Designing a minibinder against a SAM-dependent chlorinase/fluorinase

The site on this enzyme, a SAM-dependent chlorinase/fluorinase from Actinomycetota, posed a mixed chemical problem. Nonpolar side chains lay among acidic groups and exposed backbone, so a binder had to cover the greasy parts without leaving the polar ones cut off from both water and a partner. All structures and binding effects described here were predicted by computation, not measured.

Target sequence: MIVTLLTDYGQADEFVGVCHGVIRTVAPDATIVDVTHGIPRHGIRHGALVLRNALPYLPIGVHVAVVDPQVGTERRAVALRCADGRLLVGPDNGVLSLAWERAGGVVEAMDISRSPQRLEPVSATFHGRDLFAPVAAHLATGAELATTGDPLDPAELVALALPEPSVDGDHALAHVLMVDRFGNASLNLGHADLLQAGLTLGSRAEIVAGDREAEATVVQTFADLPAGELLLYEDAWGSLALAINRGDAAAELALEPDREVRIAPVR

Starting binder: SEGLRKDIAWLKRKIAEVQAMIDLIKSVKAEVEAKLAADDGENRQRYLEMIAYLERSIAKREKRKRFYQRILAVLEGML

The binder had 79 residues and met the target with two helices. The first ran from target L201 and L195 toward target G104, A83 and V107. The second ran back from target P151 and E108, past target E101, to target A192 and L195. Each design added mutations to the best design so far, initially the starting binder, and was compared with it. Residues belong to the binder unless marked as the target's.

Design 1. R56E+F67L changed two positions in the second helix. R56 had only grazed target A155, while the ring of F67 had rested on target A192 and Q196. Predicted binding was much weaker, and both mutations were dropped. The model could not place this binder reliably, so there were no new contacts to interpret. The smaller leucine may have covered less surface, or the new negative charge may have suited an acidic site poorly, but the two effects could not be separated.

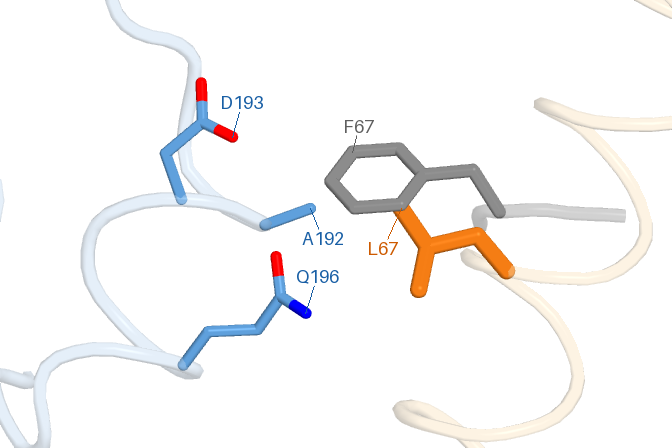
F67L with target A192, D193 and Q196; in the close-ups the old side chain is gray, the new one orange and the target's residues blue. Each close-up shows one of several predicted models, with close polar atoms joined by dashes; the text counts only contacts that most of the models share.

Design 2. L24F put an aromatic ring in the first helix, where leucine had lain against target D84. The design was predicted to bind far worse and was set aside. F24 touched target A83 as well as D84, while Y53 lost its contact with target A155. These small changes did not explain so large a loss. One possibility was that the rigid ring fitted poorly against this target loop and disturbed the seating of the helices.

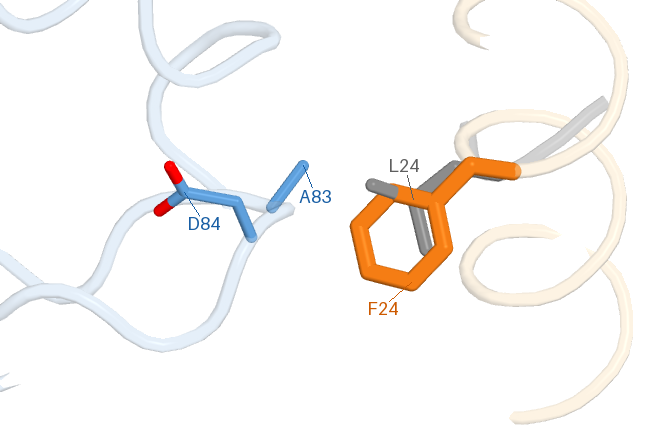
L24F with target A83 and D84.

Design 3. R46D+M50Y altered the early part of the second helix. R46 had formed a salt bridge with target E108 and touched target P151, and M50 had leaned on target V107. The modelled interaction got much weaker, so neither mutation was kept. No trustworthy arrangement of the complex emerged. Aspartate would be expected to repel the glutamate that arginine had paired with, and tyrosine might have been crowded where flexible methionine had fitted, but either could have been responsible.

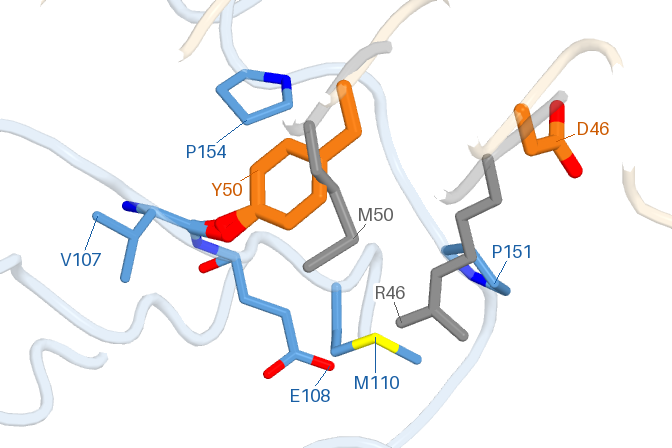
R46D+M50Y with target V107, E108, M110, P151 and P154.

Design 4. I71L+V74R changed the far end of the second helix. I71 had sat against target A192 and L195, and V74 had made no lasting contact with the target. Predicted binding was much stronger, and this became the best design so far. L71 retained both contacts and also reached target Q196, while R74 formed a hydrogen bond to the backbone of target L195. Elsewhere, L54 came into contact with target V107. Leucine branches farther from the backbone than isoleucine and favors helices more, which may have improved the fit. Because the mutations arrived together, this comparison could credit neither alone.

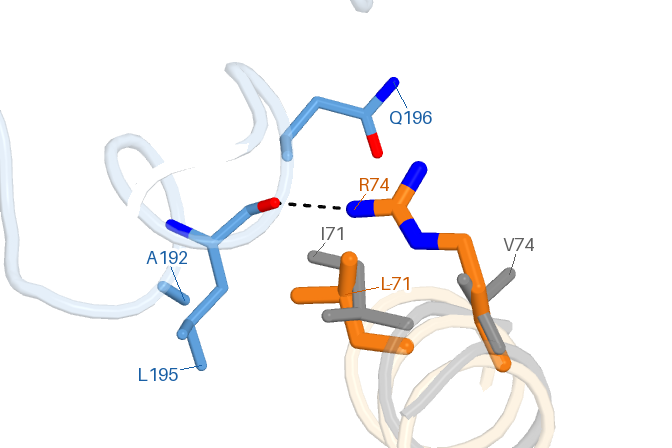
I71L+V74R with target A192, L195 and Q196.

Design 5. W10R replaced a tryptophan in the first helix that had covered target H191, A192 and E234 and donated a hydrogen bond to that glutamate. Predicted binding was reduced, and tryptophan stayed. R10 made a salt bridge with target E234 and a hydrogen bond to target H191, but it no longer touched target A192, and L54 parted from target V107. The new polar contacts apparently did not make up for the broad indole ring, which could both bury surface and satisfy the acid.

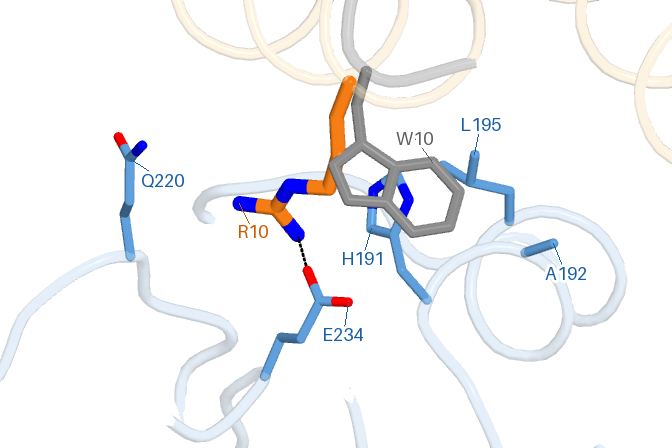
W10R with target H191, A192, L195, Q220 and E234.

Design 6. K6G removed a side chain near the binder's N terminus. In the best design so far, K6 had touched target L201 and formed a hydrogen bond with target Q220. Predicted binding was essentially unchanged, and the mutation was not adopted. G6 only brushed target L201, and the hydrogen bond was gone. The lysine's contacts probably contributed little, as is common for a flexible side chain at the edge of an interface.

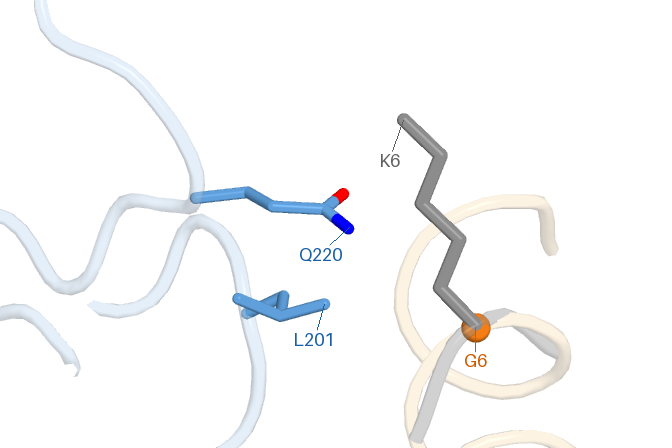
K6G with target L201 and Q220.

Design 7. I25T put a smaller, polar side chain in the first helix, where isoleucine had rested on target G104. The mutation was expected to hurt binding badly and was discarded. T25 scarcely reached the glycine. M21 also lost touch with target G104, L24 with target A83 and R46 with target E108, although W10 and Y53 gained contacts. Glycine has no side chain to offer, so the binder probably needed to supply the nonpolar bulk that closed the gap.

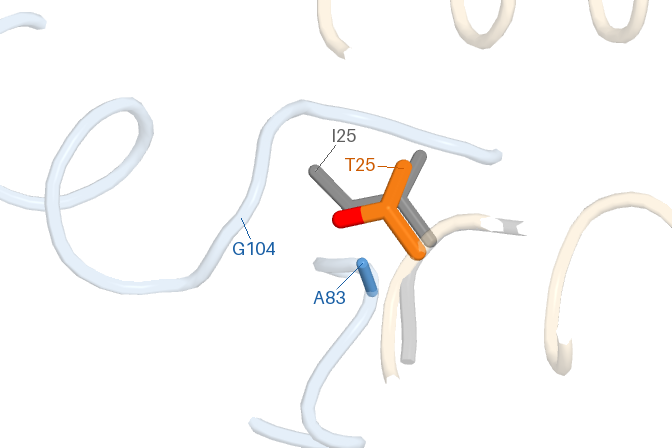
I25T with target A83 and G104.

Design 8. V28G took away the valine one helical turn farther along, which had nestled against target A83 and V107. This design was predicted to bind much worse, so valine was retained. G28 had no persistent contact with the target, and M21, L24 and R46 lost the same contacts as in design 7. The likely cause was a gap in the nonpolar packing, perhaps compounded by glycine's tendency to loosen a helix.

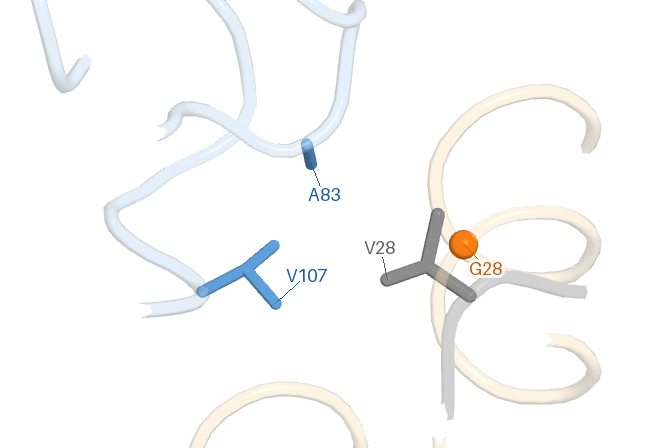
V28G with target A83 and V107.

Design 9. L24I+F67L made a modest change in each helix. L24 had been touching target A83 and D84, and F67 had lain over target A192 and Q196. The modelled interaction got weaker, and the pair was dropped. I24 reached only target A83, while L67 lost target A192 and made just a glancing contact with target Q196. Y53 also left target A155, and L54 left target V107. Both new side chains covered less of the target, which plausibly explained the loss, though the share of each was unknown.

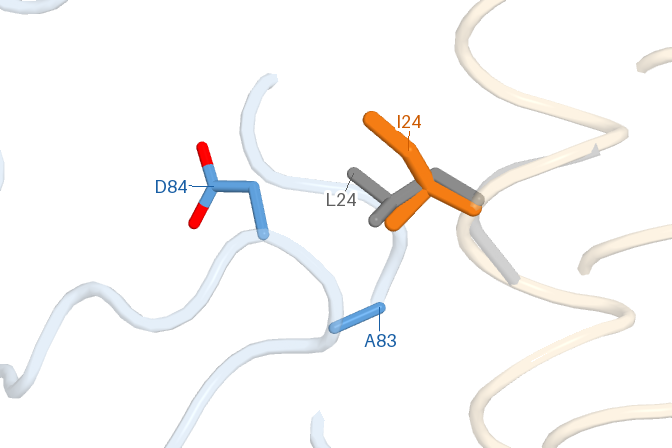
L24I with target A83 and D84.

Design 10. K6L+R74E changed both ends of the binder. K6 had contacted target L201 and Q220, and R74 had donated a hydrogen bond to the backbone of target L195. Predicted binding stayed about the same, and the mutations were not carried forward. L6 still touched target L201, whereas E74 made no regular contact. Unless the two changes offset each other, neither of the lost hydrogen bonds had mattered much.

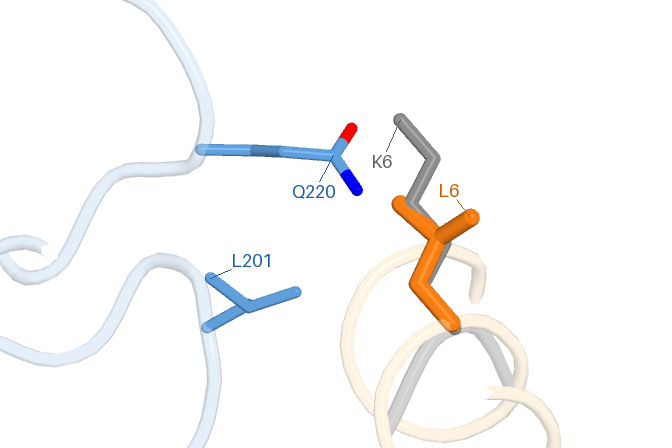
K6L with target L201 and Q220.

Design 11. K6I+R61S replaced two basic residues. K6 again started beside target L201 and Q220. R61 had formed a salt bridge with target E101, donated a hydrogen bond to its backbone and touched target G104. Predicted binding was weaker, and both mutations were rejected. I6 stayed on target L201, but S61 no longer engaged the target, and M21 and I25 shifted from target G104 toward target D84 and A83, respectively. Since position 6 had tolerated glycine and leucine, losing the arginine was the likelier cause, although R61S was never tested alone.

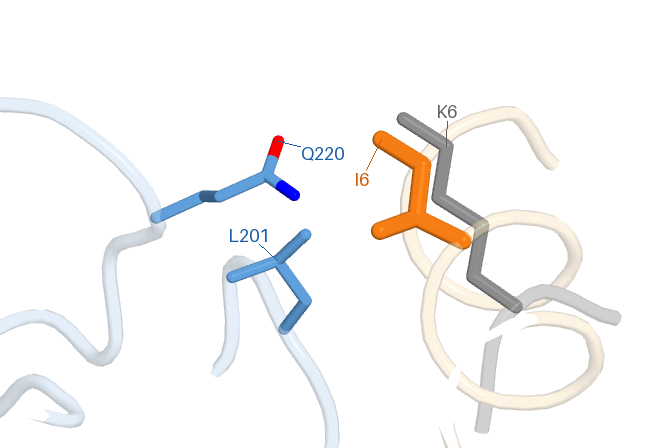
K6I with target L201 and Q220.

Design 12. Y53S shortened a side chain in the second helix that had spread across target V106, P154 and A155. The design was predicted to bind better and became the best design so far. S53 still touched target P154 and now formed a hydrogen bond to the backbone of target V106. W10 gained a contact with target L195, while L24 and V28 lost theirs with target A83, and R46 no longer pressed against target E108, though their salt bridge survived. A small hydroxyl side chain may have suited this spot by satisfying exposed backbone and letting the helix settle without the bulky ring.

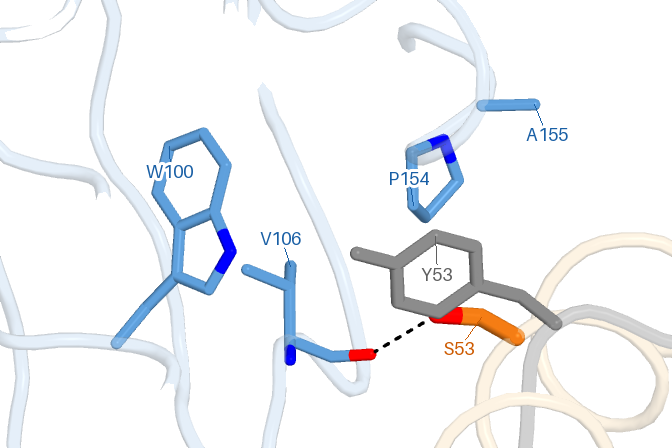
Y53S with target W100, V106, P154 and A155.

Design 13. R74M exchanged the arginine that bonded to the backbone of target L195 for an uncharged side chain of similar reach. The modelled interaction was about as strong as before, and arginine was left in place. M74 only skimmed target L195, and W10 lost its contact with that residue. Together with design 10, this suggested that the hydrogen bond was dispensable and that the gain in design 4 owed more to I71L, though that remained an inference.

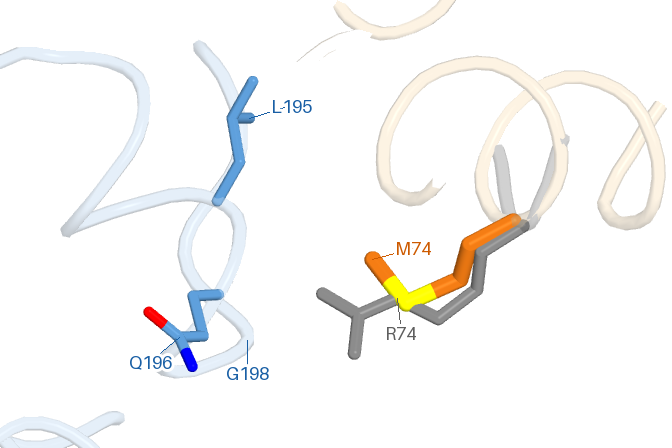
R74M with target L195, Q196 and G198.

Design 14. K6L+L71M changed a lysine that by now touched only target L201 and a leucine that contacted target A192, L195 and Q196. Predicted binding was effectively unchanged, so the pair was not taken up. L6 remained against target L201, and M71 held on to target L195 and Q196 but not A192. R74 gained a hydrogen bond to the backbone of target Q196, and W10 lost target L195. Methionine, nonpolar and unbranched near the backbone like leucine, seemed an adequate substitute.

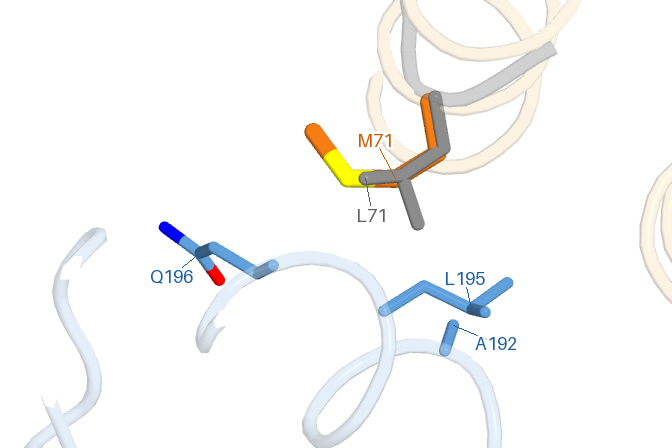
L71M with target A192, L195 and Q196.

Design 15. E31K+E49W replaced two glutamates. E31 had made no sustained contact with the target, and E49 had sat against target D153, placing negative charges close together. The design was predicted to bind about equally well and was not adopted. K31 also stayed clear of the target, while W49 spread over target P151, L152 and D153 and formed a hydrogen bond with the aspartate. The contacts did not explain why this apparently better match brought no predicted gain.

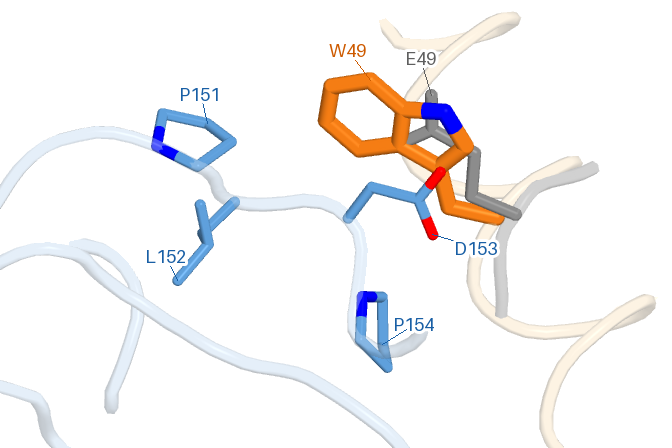
E49W with target P151, L152, D153 and P154.

Design 16. E49K+R56V reversed the charge next to target D153 and replaced an arginine that had only brushed target P154 and A155. Predicted binding showed no real change, and neither mutation was kept. K49 touched target D153 without forming a salt bridge, and V56 did not reach the target. As in design 15, removing the neighboring negative charge brought no evident benefit, perhaps because water already screened the two acids.

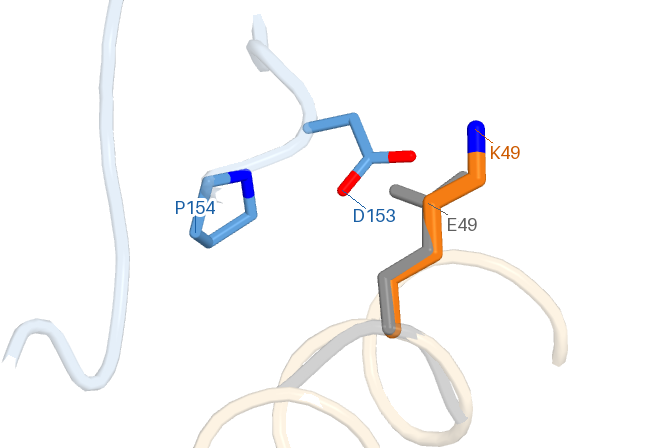
E49K with target D153 and P154.

The best design overall was design 12, which carried Y53S+I71L+V74R. Its predicted binding was much stronger than that of the starting binder, and its interface was modelled with confidence.

Final binder: SEGLRKDIAWLKRKIAEVQAMIDLIKSVKAEVEAKLAADDGENRQRYLEMIASLERSIAKREKRKRFYQRLLARLEGML

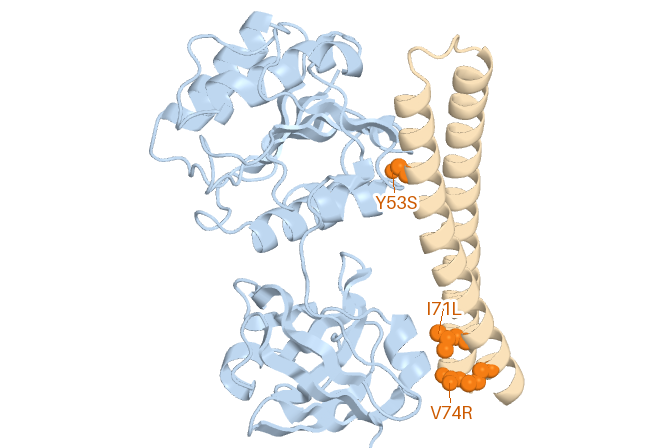
The whole final complex, with the target pale blue, the binder pale orange and the side chains that differ from the start as orange spheres.

The predictions favored close nonpolar packing in two regions. Around target G104, V107 and D84, they favored aliphatic side chains at binder positions 24, 25 and 28, with no tolerance seen for phenylalanine at 24, threonine at 25 or glycine at 28. Around target H191, A192, L195 and Q196, they favored tryptophan over arginine at 10 and, less certainly, leucine or methionine at 71. Phenylalanine at 67 seemed worth keeping, though it was only changed alongside other mutations. D7, L11, K60, Y68 and L75 also held contacts in the final design but were never varied.

Among polar contacts, the predictions favored serine over tyrosine at 53, beside the backbone of target V106. They were also consistent with keeping arginine at 61 and 46 opposite target E101 and E108, with the same caveat about paired mutations. Positions 6, 31, 49 and 74 appeared tolerant, and improving their contacts on paper offered little. The changes the predictions argued against were stripping nonpolar cover from the two packed regions, forcing a ring into position 24 and, probably, removing the positive charges that faced those two target glutamates.